Researcher: The target is Endoribonuclease L-PSP from Halobacteria: MVQSSRETQSGDATVPEAEAVEFEKTSSKSKRQREGVGNGSAYGVRTGESDLLFFEGIVPEESGVVMSEYSIEEQTALCLDRLESLLSARDMTLDDVMKIEVQVTDMDSRAAVDDVYRARFDGTYPPRTTVGVCSLPGNAAVQLDVIAADE

The starting minibinder is: MKLRARPGPTELDIEATPEKLERIIRNSKEAIAYFEAMDPDELSPRERRALGSLQMLIYLIDKARQ

Here is the predicted structure of the unmutated complex.
Amino acid sequence: MVQSSRETQSGDATVPEAEAVEFEKTSSKSKRQREGVGNGSAYGVRTGESDLLFFEGIVPEESGVVMSEYSIEEQTALCLDRLESLLSARDMTLDDVMKIEVQVTDMDSRAAVDDVYRARFDGTYPPRTTVGVCSLPGNAAVQLDVIAADE
Amino acid sequence: MKLRARPGPTELDIEATPEKLERIIRNSKEAIAYFEAMDPDELSPRERRALGSLQMLIYLIDKARQ
């Protein structure tokens, strides 16, 4: 699971696969964002009554390979599958997501991404913003940056 | 309750029960308060992006409710 690299920048073929591995939720008082950050893909901080978790760089990956030739709908669904797996490793669900930033390389794809999102969340869904970017790791068409709260 | 902001450089799309929306707002404001209380020099670039993202979220929610 260390195929992904901390040196990964936008447009790199390397995929951060290790988000679920490096960061565990902690119950220590005053645990801050810097503890447990092995590769920097995900970490948490206690901000009050809840732990705030950041999952960055979620690309449409299966078995370490970015599925860049999948349709935009399939890539979006795969990103959401990966997000759900990361959350489930921490006993969380998509219902715990506070915000999703969707990054796409072609803004004309927004409607297709929107349809996948709305269908996935059973008619309710977290706040989502969408931005266009020049390129994404592994030639992905879509990437997610996610903020979630464990109450 | 559906909230949607008009398209622009940033757009908001959310559909949540009133209860979920209030939880999202509360958690966001708590996180914003937490980061704003920190010494600015101690925020990592990732944390700075998260703070800005949550501030934008609250702003867009407020705009959509008007």

Modeller: All structures and binding outcomes here are computational predictions, not measurements.

Researcher: What do E11S and R46I do to the binder?

Modeller: Predicted binding is essentially unchanged, so the start remains the incumbent. Binder loop position 11 trades a salt bridge with target Arg110 for a backbone hydrogen bond with Thr130. In helix 2, Ile46 gives up the salt bridge to target Glu56 but reaches Phe54. These exchanges may cancel.

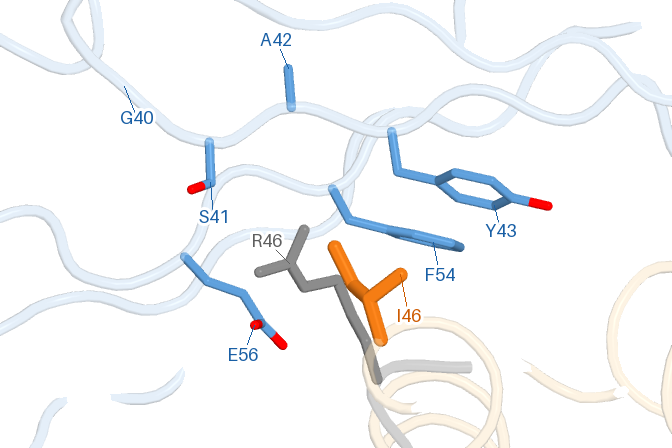
R46I near target Tyr43, Phe54 and Glu56, with the old side chain gray, the new one orange and target residues blue. Here and below, any dashes link polar atoms that lie close in one sampled model; a bond that most other predictions lack is treated as absent in the text.

Researcher: And I14M, in strand 2?

Modeller: It is a better predicted binder and becomes the incumbent. Both side chains rest against target Pro127, where flexible methionine may fit more comfortably. Binder Lys20 also gains a hydrogen bond to the backbone of target Asp95, while binder Asn27 leaves target Ala149.

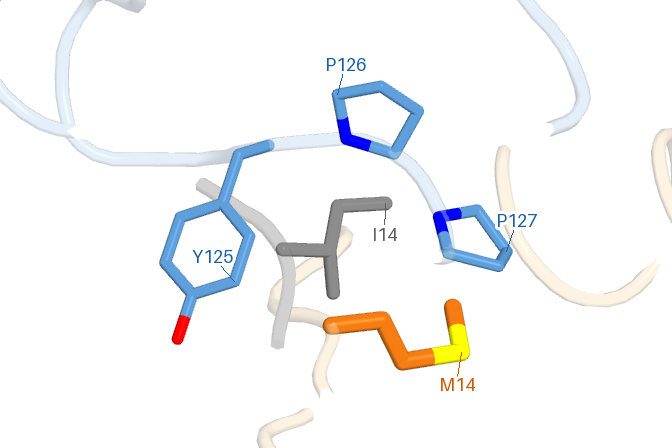
I14M beside target Tyr125, Pro126 and Pro127.

Researcher: What about the loop mutation P9G?

Modeller: Expected affinity is similar, and proline stays. It only grazes target Thr130, so glycine, which finds no lasting partner, probably sacrifices little.

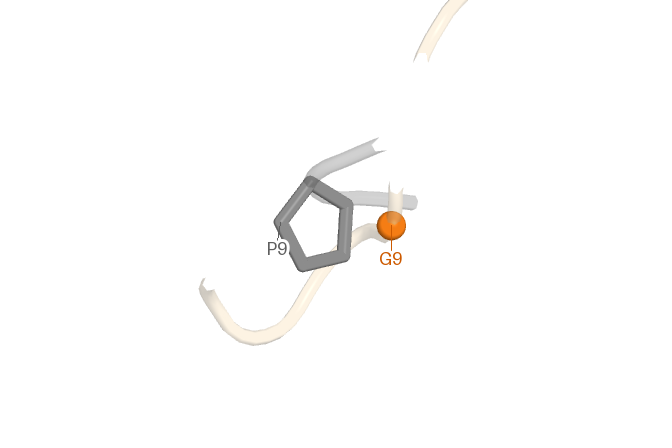
P9G, with the old binder overlaid on the new pose and no target residue close enough to draw.

Researcher: How do K2H and S44T fare together?

Modeller: Predicted binding holds level, and neither is kept. In strand 1, His2 loses a faint contact with target Tyr125, while loop residue Thr44 brushes target Arg32. The binder shifts, gaining contact with target Leu52 but loosening against Thr129, Phe54 and Glu56.

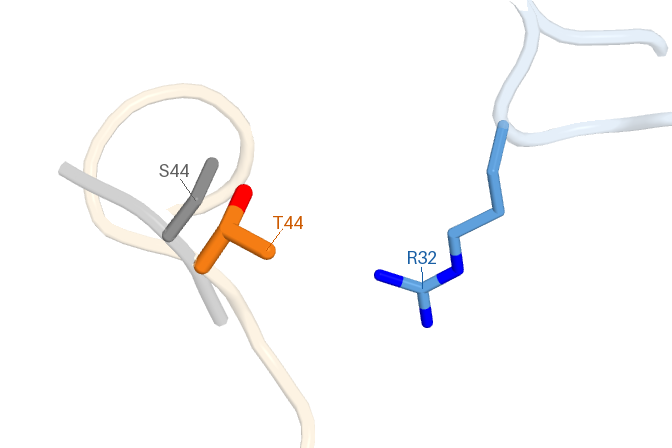
S44T beside target Arg32.

Researcher: What happens with Y59L, in helix 2?

Modeller: It is a comparable predicted binder, so the incumbent stands. Neither residue consistently reaches the target, which probably explains the indifference.

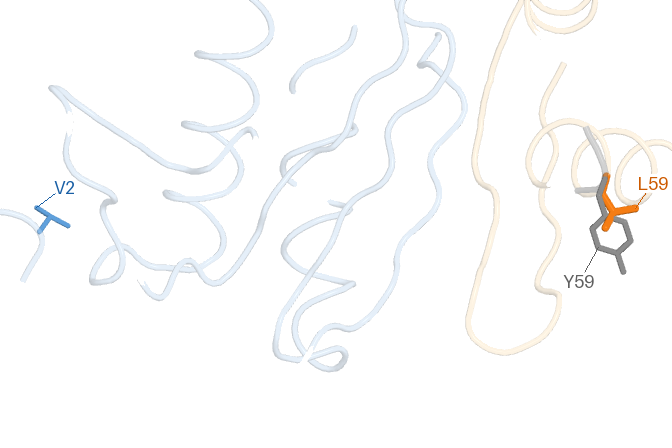
Y59L near target Val2.

Researcher: And R23Q with L54K, one in each helix?

Modeller: Predicted binding is far weaker, and both are dropped. In the incumbent, Arg23 forms a salt bridge with target Glu151, and Leu54 lies against target Ile147. The variant cannot be placed reliably, so its contacts are unknown. Removing a charge pair or burying lysine could each be costly, but their effects cannot be separated.

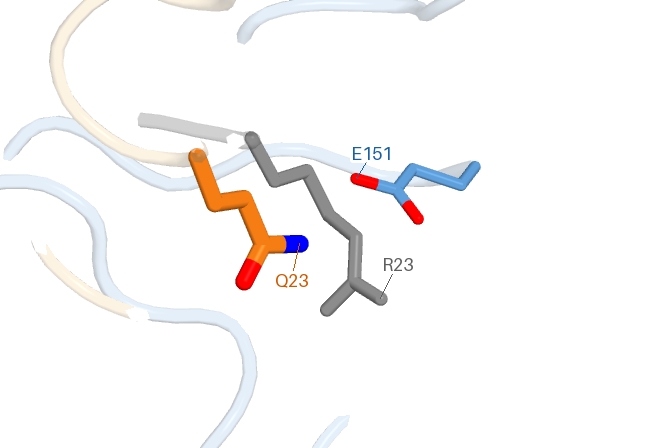
R23Q near target Glu151, with the variant overlaid on the earlier design's pose.

Researcher: What does I24H do in helix 1?

Modeller: It is expected to reduce affinity, so Ile24 stays. Histidine still meets target Pro127, but its polar ring may suit that nonpolar surface less well. Binder Lys20 loses its hydrogen bond to the target's Asp95 backbone and Ala31 leaves target Thr47, although binder Arg26 gains a salt bridge with target Glu151.

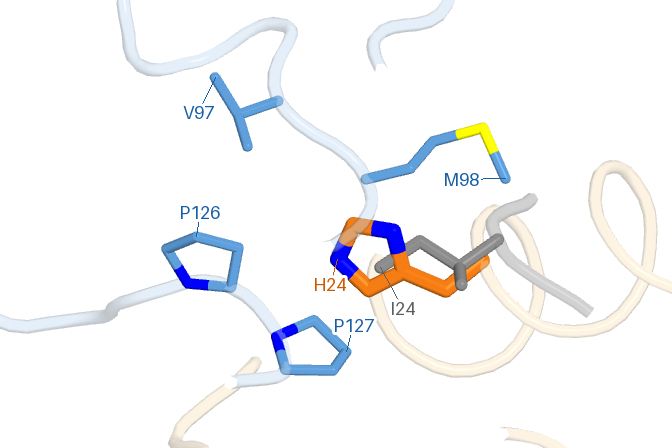
I24H among target Val97, Met98, Pro126 and Pro127.

Researcher: How about S28A with D41S?

Modeller: The pair is predicted to strengthen binding, and both join I14M in the incumbent. In helix 1, position 28 skims target Met98 before and after, while loop position 41 has no regular partner. Alanine may stabilize the helix, but the contacts don't explain the gain, and neither mutation can be credited alone.

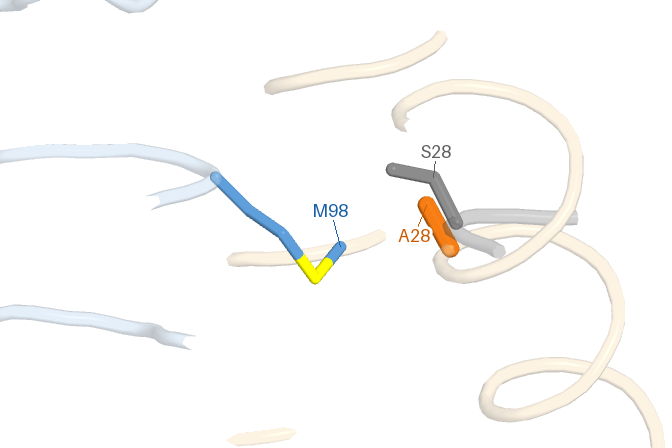
S28A beside target Met98.

Researcher: And L3F, in strand 1?

Modeller: Predicted affinity hardly moves, and leucine is retained. Neither side chain engages the target. Nearby changes are mixed: binder Asp13 settles against target Arg128 but also approaches the like-charged Asp114.

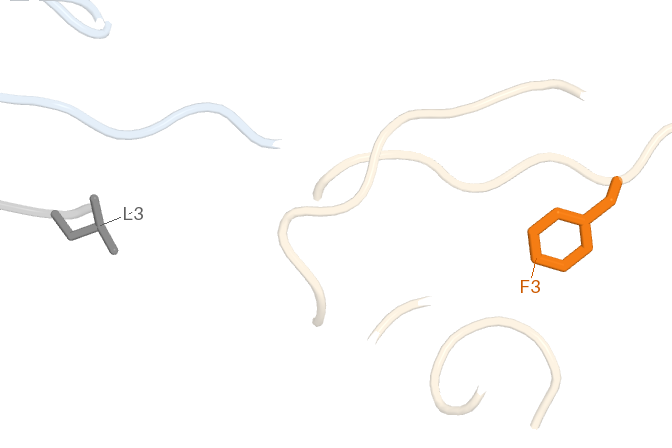
L3F, with the old binder superimposed on the new pose and no target residue within drawing range.

Researcher: What comes of L57K, in helix 2?

Modeller: It is a much poorer predicted binder and is set aside. Leu57 nestles against target Lys99 and Pro127, whereas Lys57 meets target Leu52 and Phe54 in a different binding arrangement. The original site probably favors a nonpolar side chain over a positive charge beside Lys99.

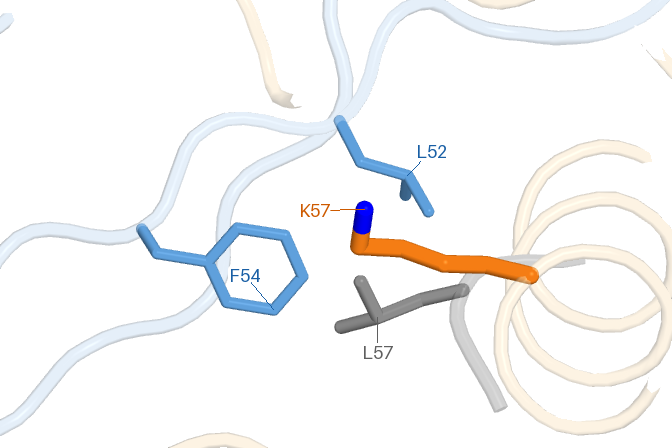
L57K near target Leu52 and Phe54, with the old binder overlaid on the new pose.

Researcher: What about M38Q, in the loop between the helices?

Modeller: There is no appreciable change in predicted binding, so Met38 stays. It has no persistent target partner in the incumbent, and glutamine finds none either.

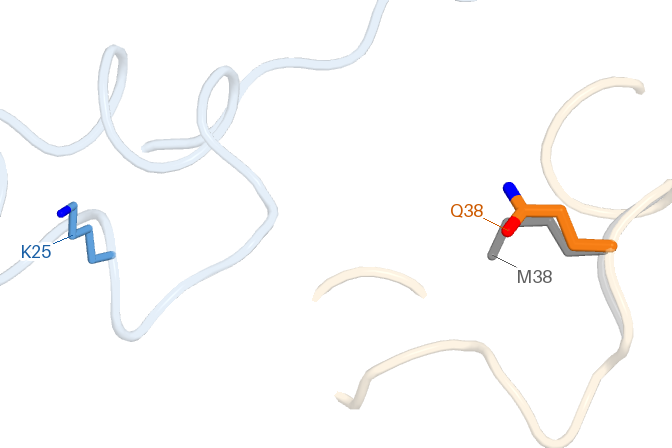
M38Q near target Lys25.

Researcher: And L57G?

Modeller: This is predicted to weaken binding greatly and is not kept. The binder again docks differently, with Gly57 only glancing off target Val45, Thr47 and Leu52. Since glycine adds no charge, losing leucine's fit against target Lys99 and Pro127 is a plausible cause shared with L57K.

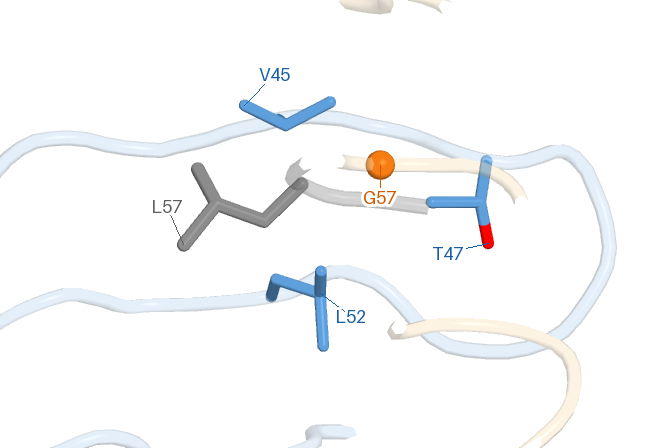
L57G near target Val45, Thr47 and Leu52, with the old binder overlaid on the new pose.

Researcher: How does E15W with L57W compare?

Modeller: Predicted binding is much weaker, and the incumbent stands. In strand 2, Trp15 preserves the backbone hydrogen bond with target Tyr125 but loses Thr124. Trp57 still reaches target Lys99 and Pro127 and adds Met98, yet the binder shifts and its Thr10 leaves target Thr129. Excess bulk at either position could be responsible.

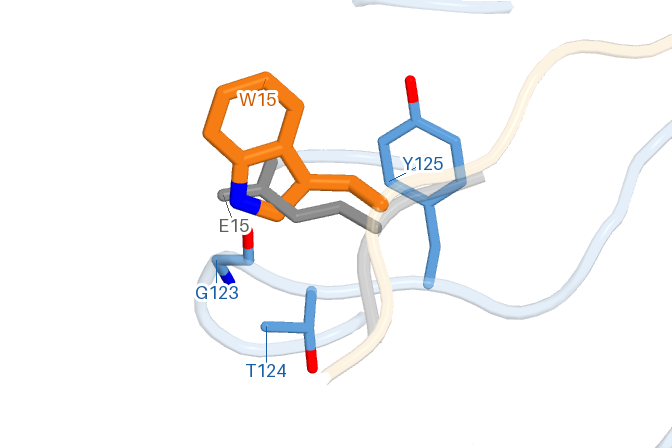
E15W beside target Gly123, Thr124 and Tyr125.

Researcher: What do R4M and R46Y give?

Modeller: An equivalent predicted binder, so neither is carried forward. Position 4, in strand 1, stays disengaged. Tyr46 remains against target Tyr43, replacing a hydrogen bond to Ser41 with one from its own backbone to Tyr43. As the binder shifts, its Glu47 gains a salt bridge with target Arg32 and its Ser53 loses a hydrogen bond to target Lys99, perhaps an even trade.

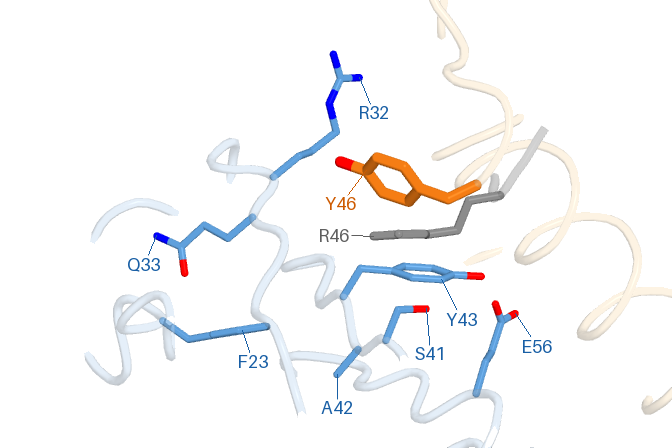
R46Y among target Arg32, Ser41, Tyr43 and Glu56.

Researcher: And E47D, in helix 2?

Modeller: It is expected to enhance affinity and enters the incumbent. Glutamate scarcely meets target Tyr43, whereas aspartate hydrogen-bonds to it. The shorter side chain may position the same charge more precisely, apparently outweighing the hydrogen bonds lost from binder Arg46 to target Ser41 and from binder Ser53 to target Lys99.

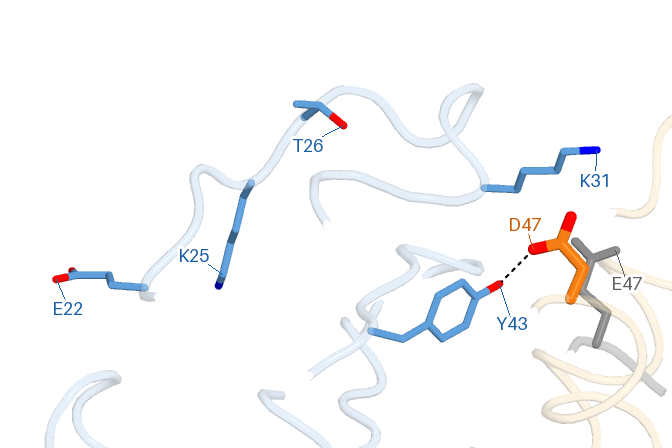
E47D near target Lys25, Lys31 and Tyr43.

Researcher: What about A31F with R46W?

Modeller: They are expected to reduce affinity sharply, and both are discarded. In helix 1, Phe31 keeps alanine's contacts with target Thr47 and Leu52 and extends to Ser50 and Asp51. Trp46 stays against target Tyr43 but cannot form arginine's salt bridge with Glu56. Binder Leu54 also loses target Leu52 and Phe54. Since variants with Ile46 or Tyr46 hold level, crowding at 31 is plausible, though neither mutation is isolated.

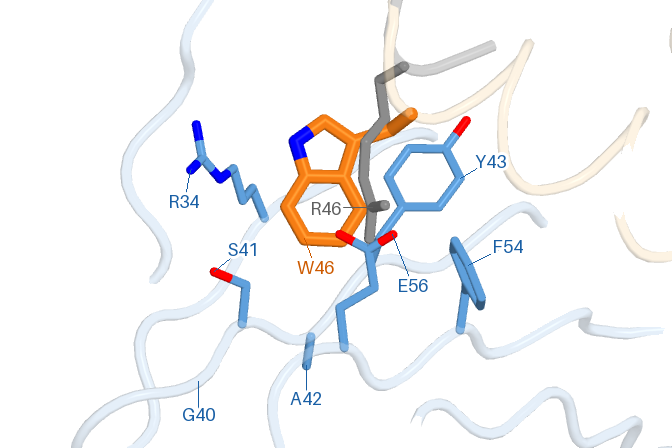
R46W among target Ser41, Tyr43, Phe54 and Glu56.

Researcher: And A31G?

Modeller: Predicted binding is about the same, so alanine stays. Glycine makes only faint contact with target Thr47 and Leu52. Other changes may compensate, as binder Phe35 reaches target Tyr43 and binder Asp13 pairs with target Arg118, although binder Arg4 also nears that positive charge.

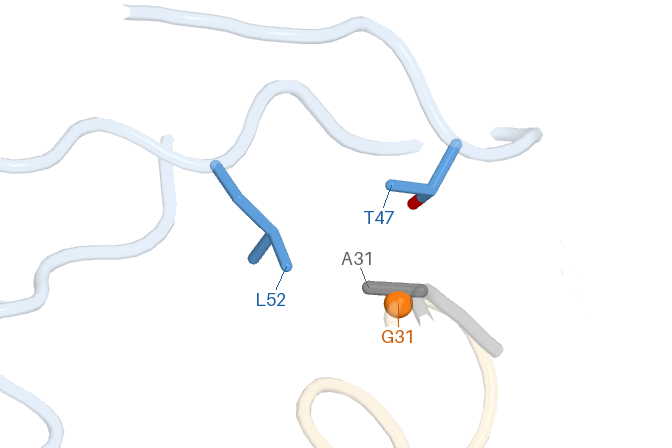
A31G beside target Thr47 and Leu52.

Researcher: Which design ranks highest overall?

Modeller: The one carrying I14M, S28A, D41S and E47D, with a confidently modelled interface and far stronger predicted binding than the start: MKLRARPGPTELDMEATPEKLERIIRNAKEAIAYFEAMDPSELSPRDRRALGSLQMLIYLIDKARQ

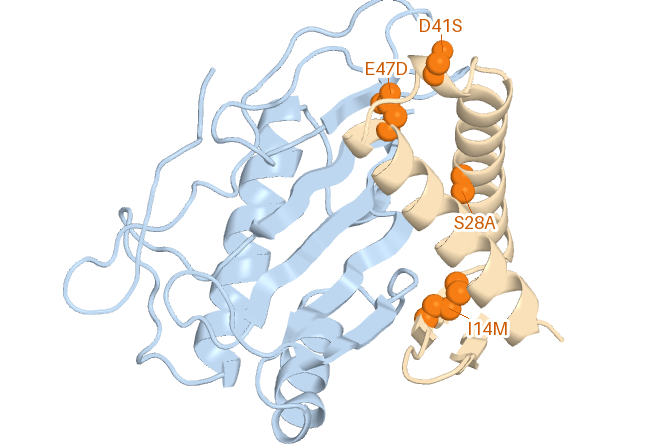
The whole final complex, with the target pale blue, the binder pale orange and side chains that differ from the start as orange spheres.

Researcher: What does this target want from a binder?

Modeller: The predictions favor a strand whose Asp13 and Glu15 pair, backbone to backbone, with target Arg128 and Tyr125. Nonpolar binder side chains surround target Pro127: Leu12, Met14, Ile24 and Leu57. Methionine is preferred to isoleucine at 14, and Leu57 has the clearest support from single mutations. Binder Leu54 covers target Leu52, Phe54 and Ile147, while a small residue at 31 suits target Thr47 and Leu52.

Around that core, the favored design matches charges: binder Glu11 with target Arg110, binder Lys20, Arg23 and Arg26 with the target's Asp95 and Glu151 patch, and binder Arg46 and Arg49 with target Glu56, though Arg46 appears replaceable. Aspartate at 47 supplies a hydrogen bond to target Tyr43.

The predictions disfavor histidine at 24 and lysine or glycine at 57. They also argue against R23Q with L54K, E15W with L57W, and A31F with R46W, but only as pairs. A larger side chain that touches more of the target need not make a better predicted binder.